# Nanobody mutations at a helix and strand surface of a bacterial monooxygenase

A lysine near the end of the last helix marks the site studied here, on the antibiotic biosynthesis monooxygenase of an Oscillospiraceae bacterium. The binder was a 113-residue nanobody. All structures came from modelling, and every effect on binding was predicted from them rather than measured.

Target sequence: MSEVKNIHKKGDNIMTPYTIYVIYSCIPGKREAFLQAMADAGIAEKVRAEDGCIFYDYYIPLDNDNDILLLEKWESKEHQQKHCEQPHMALLRSMKPEYVADGRMGEFKLL

Starting nanobody: DVQLQASGGGSVQAGGSLRLSCVASQNLYPNYPLGWYRQVPGSQRERVALIDDEGTKYAGSVEGRFTISRDNAKNSIYLQMNNLKPEDSAVYYCRADYYAVYWGQGTQVTVSS

Folding the sequences together gives this model.
């Protein structure tokens, strides 16, 4: 019954789920230390508790010793923008120079 | 996306000074660490200076000679390099840790004795 689900979209400002990826390319030898530092700071737990966080998960590529894939999904782009202003995100950013040599992000789009 | 544009490199005699500038396409203060890195051929980039909301940090080899600073109205960070030595010769890069890691293009510093 897809029309019933769309009633919320007609009556309110529509929030479009926002899905992104981030790839951290860690300094050689530092990937496990970065994962541990983030776990010790409770970064993922704090992010998952934020308003509008649908998921926030780390993955390890099989064929690369330095990269971490982060997938995150938010109820809207606005929620993700507010996420970036949180104190635990400032803490994460302060860690990155010691562990992360490079990084990139992109957006997933539904086909 | 964040775009960074570095400038101010050049050639100088040992003991001289240079000032590097890096302009960001958007305001990154205070929530984002900003830094200067340098690289000689065949080596990894090394952090020279970092500025964030807790203050500044320097590599031991440049402490007391280099100063990182920022100007929020101009979306810029700077590296004042005094008492330059031949071993300071490198390509210098600015870096911002925003959503991802963003790098400026390199600017060459060459110090001759």
């Amino acid at each position: 019954m897809s029309e019933v689900k769309n009633i919320h979209k007609k009556g309110d400002n529509i929030m479009t789920p926002y899905t992104i990826y981030v790839i951290y390319s860690c300094i050689p030898g530092k990937r496990e230390a970065f994962l541990q530092a983030m776990a010790d700071a409770g970064i993922a737990e704090k992010v998952r508790a934020e308003d509008g966080c649908i998921f926030y998960d780390y993955y390890i590529p099989l064929d690369n010793d330095n990269d971490i894939l982060l997938l995150e999904k938010w109820e809207s782009k606005e929620h993700q923008q507010k996420h970036c202003e949180q104190p635990h995100m400032a803490l994460l950013r302060s860690m990155k120079p010691e562990y992360v040599a490079d990084g990139r992000m992109g957006e997933f789009k539904l086909l | 996306d964040v775009q960074l544009q570095a400038s101010g490199g050049g050639s100088v005699q040992a003991g001289g000074s240079l000032r590097l500038s890096c302009v960001a396409s958007q305001n990154l203060y205070p929530n984002y660490p900003l830094g200067w890195y340098r690289q000689v051929p065949g080596s990894q980039r090394e952090r020279v200076a970092l500025i964030d909301d807790e203050g500044t940090k320097y590599a031991g080899s440049v402490e007391g000679r280099f100063t990182i600073s920022r100007d929020n109205a101009k979306n810029s960070i700077y590296l004042q390099m005094n008492n330059l030595k031949p071993e300071d010769s490198a390509v210098y890069y600015c870096r911002a840790d925003y959503y991802a890691v963003y790098w400026g293009q390199g600017t060459q510093v060459t110090v001759s004795s």

Nanobody residues are numbered sequentially along the chain, not by an antibody scheme. Each mutant was built on the current lead and compared with it. The first lead was the starting nanobody, which could not be placed reliably on the target.

## 1. Y98Q

Y98Q, in CDR3, was predicted to impair binding. It exchanged an aromatic ring for a flexible polar amide. Neither version had a dependable binding mode, so contacts could not explain the decline. The starting design remained the current lead.

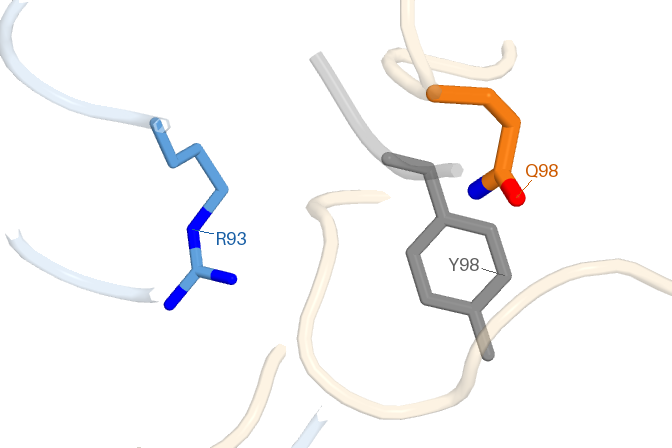
Y98Q near target Arg93, with the old side chain in gray, the new one in orange and target residues in blue. These views use one predicted model apiece and draw its polar contacts as dashes; some don't hold up in repeat predictions, and the text doesn't count them.

## 2. Y32L

For Y32L, in CDR1, the model expected binding to fall. Leucine kept hydrophobic bulk but lacked the ring and hydroxyl of tyrosine. The placement of the nanobody stayed uncertain, leaving the cause unknown, and the mutation was dropped.

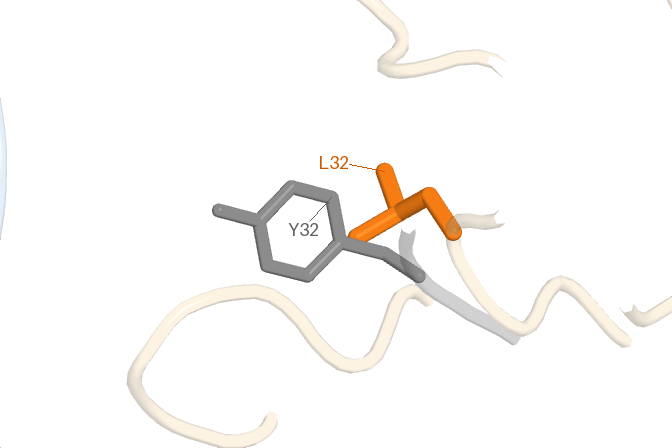
Y32L, with the old binder laid onto the new pose and no target residue close enough to draw.

## 3. V101S

V101S was modelled next and appeared to weaken binding. It replaced a branched, strand-favoring CDR3 residue with a small polar one. Again there was no trustworthy complex to interpret, and the valine was kept.

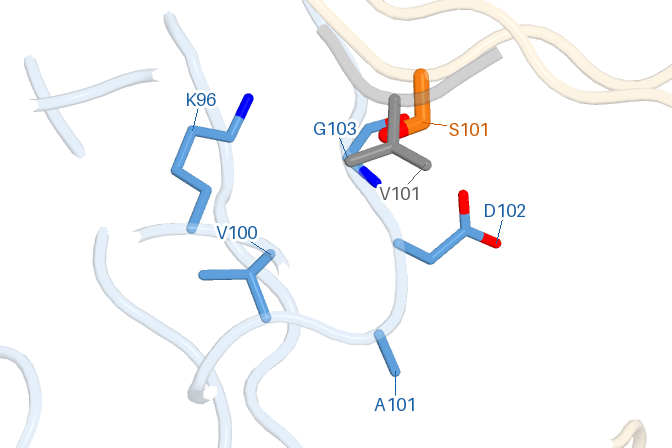
V101S with target Lys96 and Val100 to Gly103.

## 4. Y29F, N31D, E54G and A100I

With Y29F, N31D, E54G and A100I in place, predicted binding was far stronger than for the current lead. A defined interface emerged. In CDR1, the new Asp31 formed a salt bridge with target Arg93, which neutral asparagine could not have done. In CDR3, Ile100 rested against target Gly103, Arg104 and Met105, offering that strand more nonpolar surface than alanine could.

Phe29 in CDR1 and Gly54 in CDR2 made no consistent contact with the target. The salt bridge and strand packing were plausible contributors, but no single mutation could be credited. All four were carried forward in the new lead.

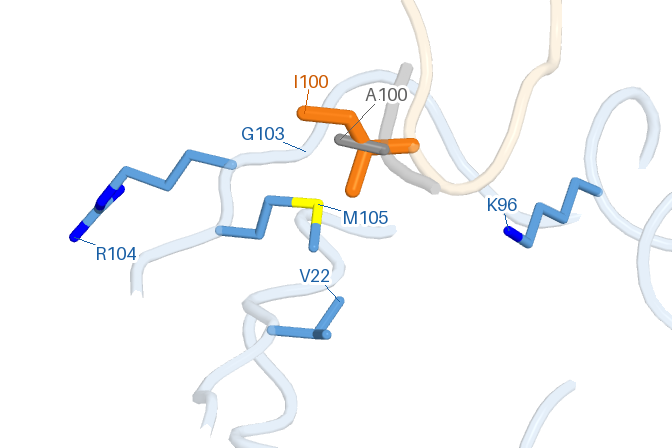
A100I with target Val22, Lys96, Gly103, Arg104 and Met105.

## 5. P33Y

The computed verdict on P33Y, in CDR1, was a loss. The nanobody's Pro33 had sat against target Arg93 and Pro97, and tyrosine kept both while reaching Ser94. The nanobody's Asp97 also gained packing and a salt bridge with target Lys96, and its Tyr98 met target Cys84.

However, the nanobody's Asp31 and Tyr32 lost their respective salt bridge and packing with target Arg93, and its Arg95 lost a hydrogen bond to the backbone of target Val100. The compact, rigid proline probably held CDR1 in a better shape, and it was retained.

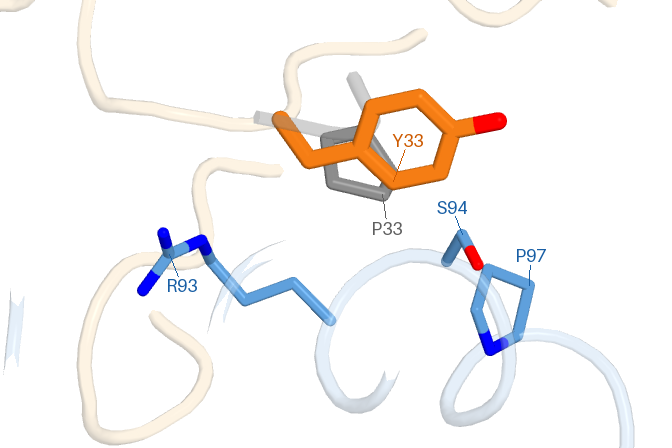
P33Y with target Arg93, Ser94 and Pro97.

## 6. Y32F

Y32F merited attention because it was predicted to impair binding severely. The nanobody's Tyr32 had lain against target Arg93, and removing only its hydroxyl left the complex without a reliable arrangement. Together with the earlier leucine result, this suggested that a purely hydrophobic side chain did not suit the position, although no hydrogen bond from that hydroxyl to the target had been seen. The lead was unchanged.

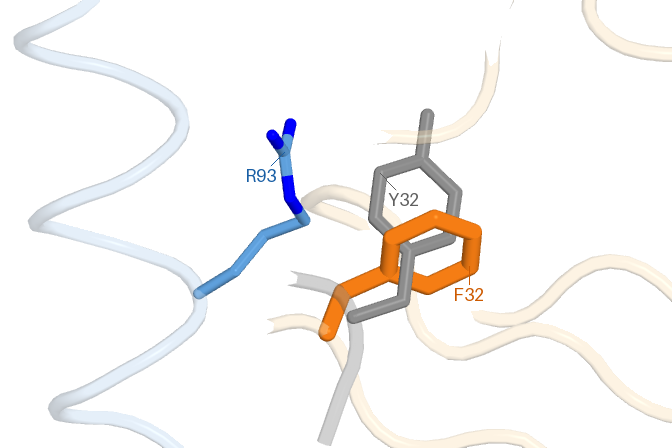
Y32F beside target Arg93.

## 7. Y32T

For Y32T, the model expected binding to rise. Threonine gave up the contact that tyrosine had made with target Arg93 and formed no lasting one of its own. Instead, the nanobody's Phe29 settled against target Cys84 and Arg93, and its Asp97 against target Lys96. The cost was that its Tyr99 lost contact with target Glu72 and His83, including a hydrogen bond to the histidine.

A smaller residue may have made room for Phe29. Threonine also retained a hydroxyl, unlike leucine and phenylalanine, which may have mattered to the loop itself. This mutant became the current lead.

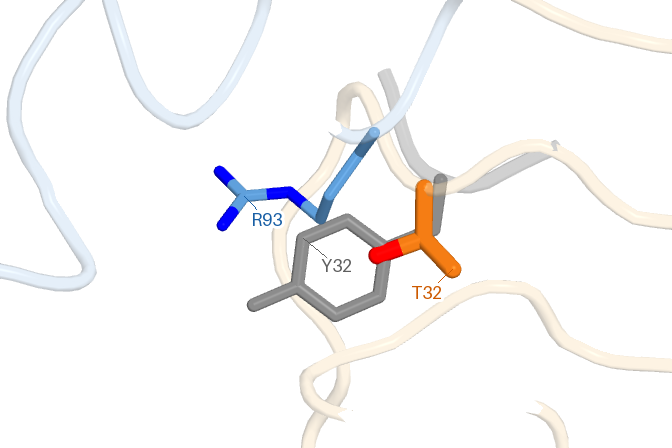
Y32T beside target Arg93.

## 8. Y98A

Y98A, modelled on this new lead, appeared to enhance binding. Nanobody residue 98 hydrogen-bonded to target Lys96 through its backbone both before and after the mutation, so that bond did not need the ring. Meanwhile, neighboring Tyr99 recovered its packing with target Glu72 and His83 and its hydrogen bond to His83.

Trimming the side chain probably let CDR3 seat Tyr99 more fully. The longer glutamine had not helped here, though it was tried in the starting design. Y98A was carried forward.

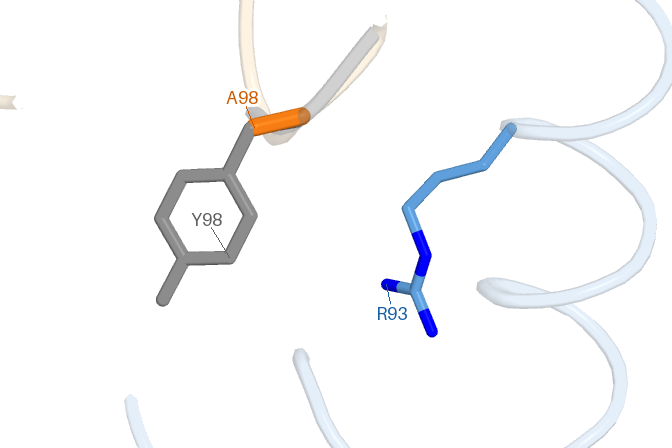
Y98A near target Arg93.

## 9. R95Y, A98Y, I100N and V101T

With R95Y, A98Y, I100N and V101T together in CDR3, predicted binding was far weaker than for the current lead. No dependable binding mode remained. In the lead, the nanobody's Arg95 had hydrogen-bonded to the backbone of target Lys96 and Val100. Its Ile100 had covered target Gly103 to Met105, and its Val101 had touched target Val100 and Asp102.

The mutant removed the arginine's hydrogen-bond donors, restored bulk at position 98 and made two nonpolar residues polar. Any of these could have contributed, and none was adopted.

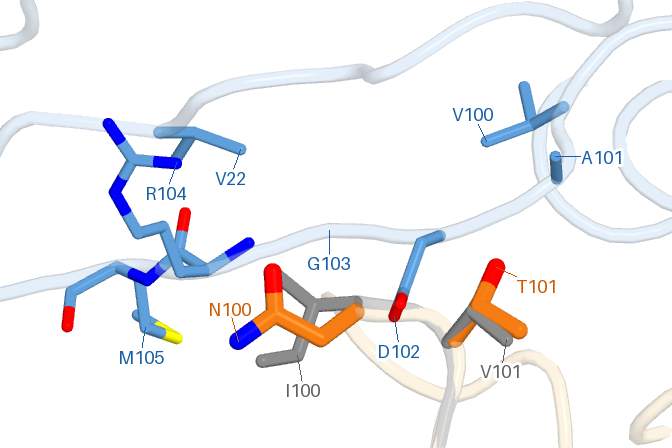
I100N and V101T laid onto the earlier design's pose, with target Val22 and Val100 to Met105.

## 10. P33D, L50A, K57L and Y99N

The combination of P33D, L50A, K57L and Y99N was computed to be a large loss. The mutant could not be positioned with confidence. In the lead, Pro33 and the CDR2 residue Leu50 had both rested against target Pro97, while Lys57, also in CDR2, only grazed target Glu98.

The nanobody's Tyr99 had occupied a pocket lined by target Val22, Glu72, His83, Cys84, Met89 and Met105, hydrogen-bonding to Glu72 and His83. Asparagine was probably too short to fill it, but its effect could not be separated from the other three. The set was discarded.

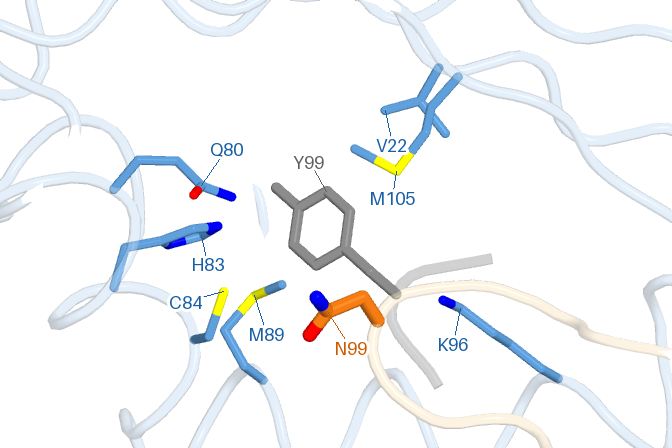
Y99N laid onto the earlier design's pose, with target Val22, His83, Cys84, Met89, Lys96 and Met105.

## 11. F29K, G54E, A98L and I100A

F29K, G54E, A98L and I100A were notable as a group for a steep predicted drop in binding. The nanobody's Phe29 had lain across target Cys84, Glu85 and Arg93, whereas lysine found no stable partner. Its Ala100 kept only target Arg104 from the stretch that isoleucine had covered. Leu98 preserved the backbone bond to target Lys96, and position 54 still made no steady contact.

Elsewhere, the nanobody's Tyr99 reached target Ile20, and its Val101 moved from target Val100 to Gly103, forming a backbone hydrogen bond there. Its Asp31 lost target Ala90, and its Arg95 lost the bond to target Lys96. Reduced hydrophobic packing was a likely but unisolated cause, and the lead stood.

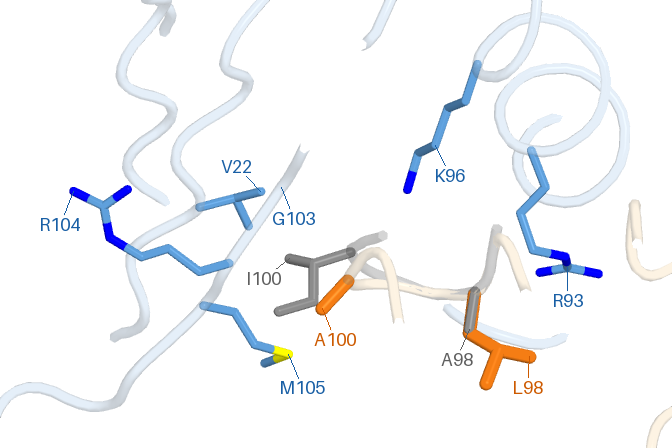
I100A and A98L with target Val22, Arg93, Lys96 and Gly103 to Met105.

## 12. D97E

For D97E, in CDR3, the model expected binding to fall sharply. The nanobody's Asp97 had nestled against target Lys96 and Pro97. Glutamate, longer by one methylene, left Pro97, touched target Arg93 and formed a salt bridge with Lys96.

At the same time, the nanobody's Arg95 and Ala98 both lost their hydrogen bonds to target Lys96. The longer side chain apparently disturbed the fit of the loop, and the new ion pair did not compensate. Aspartate was kept.

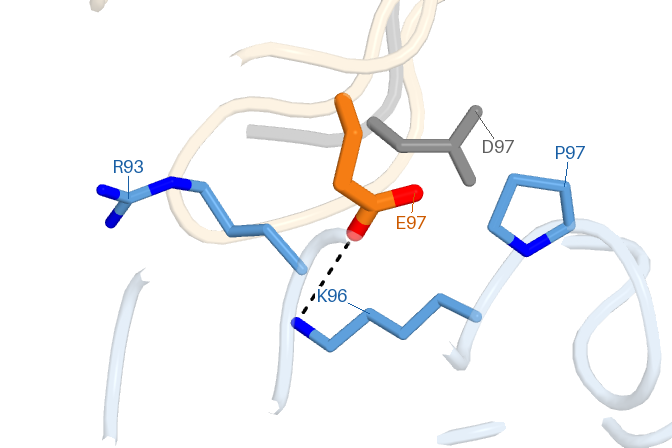
D97E with target Arg93, Lys96 and Pro97.

## 13. D97Q

D97Q, when modelled, appeared to impair binding greatly. Glutamine had the length of glutamate without its charge, and the aspartate's fit against target Lys96 and Pro97 gave way to an uncertain complex. Since the charged glutamate had also fared badly, side-chain shape seemed to matter here beyond charge alone. The mutation was not retained.

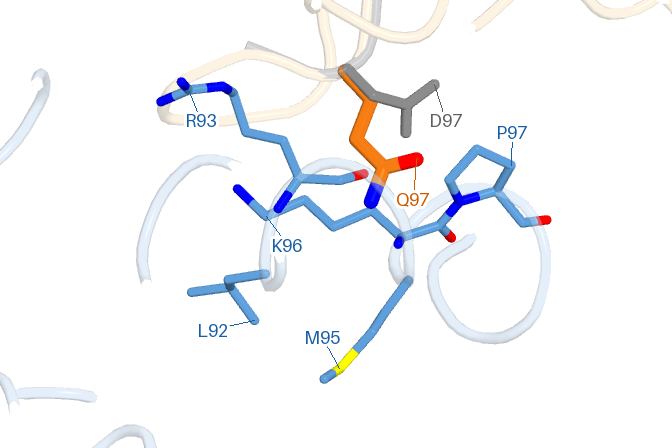
D97Q laid onto the earlier design's pose, with target Arg93, Lys96 and Pro97.

## 14. D31W, D97V, Y99H and I100E

With D31W, D97V, Y99H and I100E in place, binding was predicted to be much weaker than for the current lead. The model found no reliable placement. The mutations removed the nanobody acid that paired with target Arg93, altered the residue beside target Lys96, shortened the pocket-filling ring and put a charge where isoleucine had covered the strand. Their individual effects were unresolved, and the lead did not change.

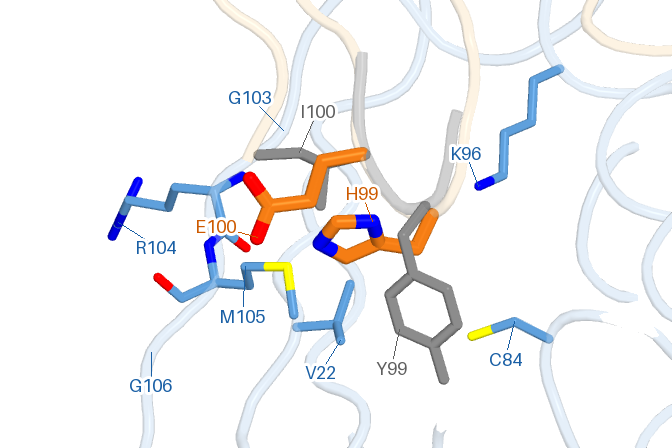
Y99H and I100E laid onto the earlier design's pose, with target Val22, Cys84, Lys96 and Gly103 to Met105.

## 15. Y99V

The predicted verdict on Y99V alone was a large loss. Valine kept the backbone hydrogen bond to target Lys96 and the contact with target Met105. It lost the rest of the pocket, including the hydrogen bonds to target Glu72 and His83, and the nanobody shifted on the target.

The pocket evidently favored a long aromatic side chain with a polar tip. That reading was consistent with the mutants containing asparagine or histidine here, and tyrosine was retained.

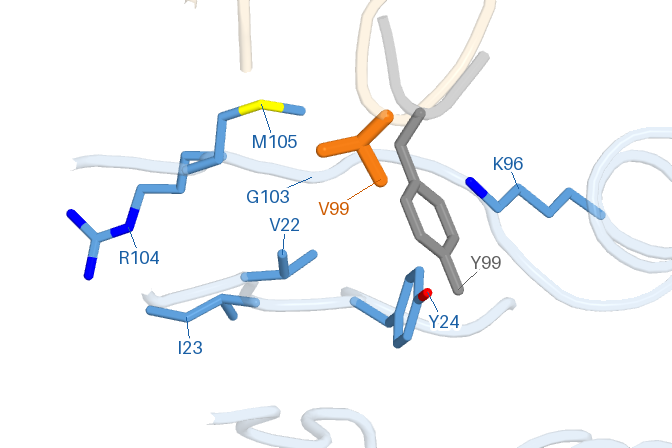
Y99V, with the old binder laid onto the new pose, and target Val22, Tyr24, Lys96 and Met105.

## 16. D97F

D97F deserved a look because it was predicted to weaken binding. Phenylalanine still lay against target Lys96 and Pro97. However, the nanobody's Arg95 traded its hydrogen bonds to the backbone of target Lys96 and Val100 for one to Ala101, and framework Trp103 lost its bond to that alanine.

The ring probably displaced the surrounding polar network. Keeping both original contacts may explain why the decline was smaller than with glutamate or glutamine. Aspartate stayed in the lead.

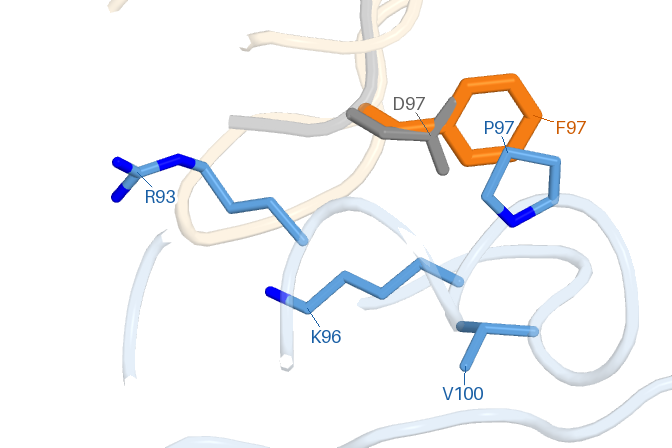
D97F with target Arg93, Lys96, Pro97 and Val100.

## 17. R95Y

For R95Y alone, the model expected a large fall in binding. The nanobody's Arg95 had hydrogen-bonded to the backbone of target Lys96 and Val100, whereas tyrosine merely brushed those residues and Pro97. The nanobody's Asp97 gained a salt bridge with target Lys96 but lost contact with Pro97.

A guanidinium group can donate to several backbone carbonyls at once, which a single hydroxyl presumably could not replace. This mutation may also have accounted for much of the decline in mutant 9. It was not adopted.

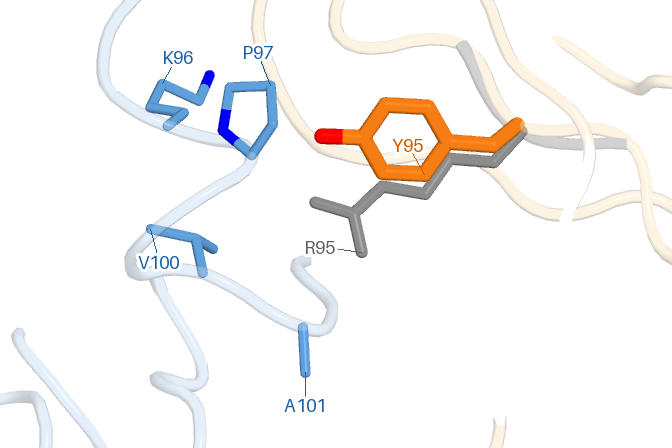
R95Y with target Lys96, Pro97, Val100 and Ala101.

## The best design and what the target favors

Mutant 8 was the best design, carrying Y29F, N31D, Y32T, E54G, Y98A and A100I. Its interface was modelled with confidence, and its predicted binding was far stronger than that of the starting nanobody.

Final nanobody: DVQLQASGGGSVQAGGSLRLSCVASQNLFPDTPLGWYRQVPGSQRERVALIDDGGTKYAGSVEGRFTISRDNAKNSIYLQMNNLKPEDSAVYYCRADAYIVYWGQGTQVTVSS

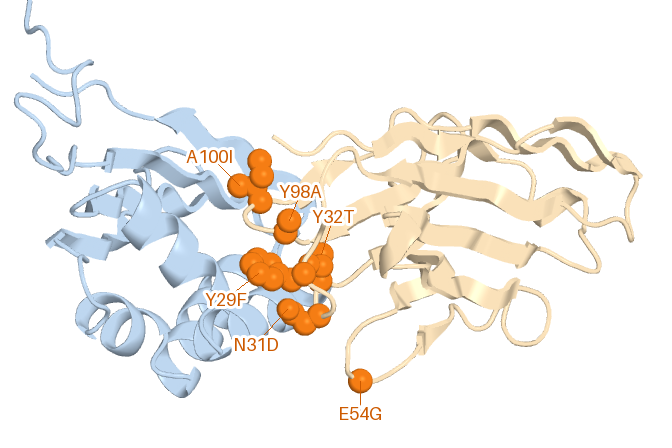
The final complex, with the target in pale blue, the nanobody in pale orange and side chains that differ from the start as orange spheres.

The predictions favored an interface centered on CDR3. Its clearest requirements were a tyrosine at nanobody position 99, filling the pocket by target Glu72 and His83, and an arginine at 95, bonding to the backbone of target Lys96 and Val100. Between them, a short aspartate at 97 and a small alanine at 98 fitted best. Branched nonpolar residues at nanobody positions 100 and 101 covered the target from Val100 to Met105, though the isoleucine was never tested alone.

In CDR1, the favored design surrounded target Arg93 with an aromatic residue at 29, an acid at 31 and proline at 33, leaving a small polar residue at 32. Nanobody Leu50 against target Pro97, a salt bridge from framework Arg47 to target Glu98 and the bond from framework Trp103 to target Ala101 completed the interface, without individual tests.

The predictions disfavored purely hydrophobic residues at nanobody position 32, larger ones at 33, 97 or 98, and loss of Arg95 or Tyr99. They also gave no reason to pursue a salt bridge from position 97 to target Lys96, since every mutant that gained one lost other contacts and was predicted to bind less well.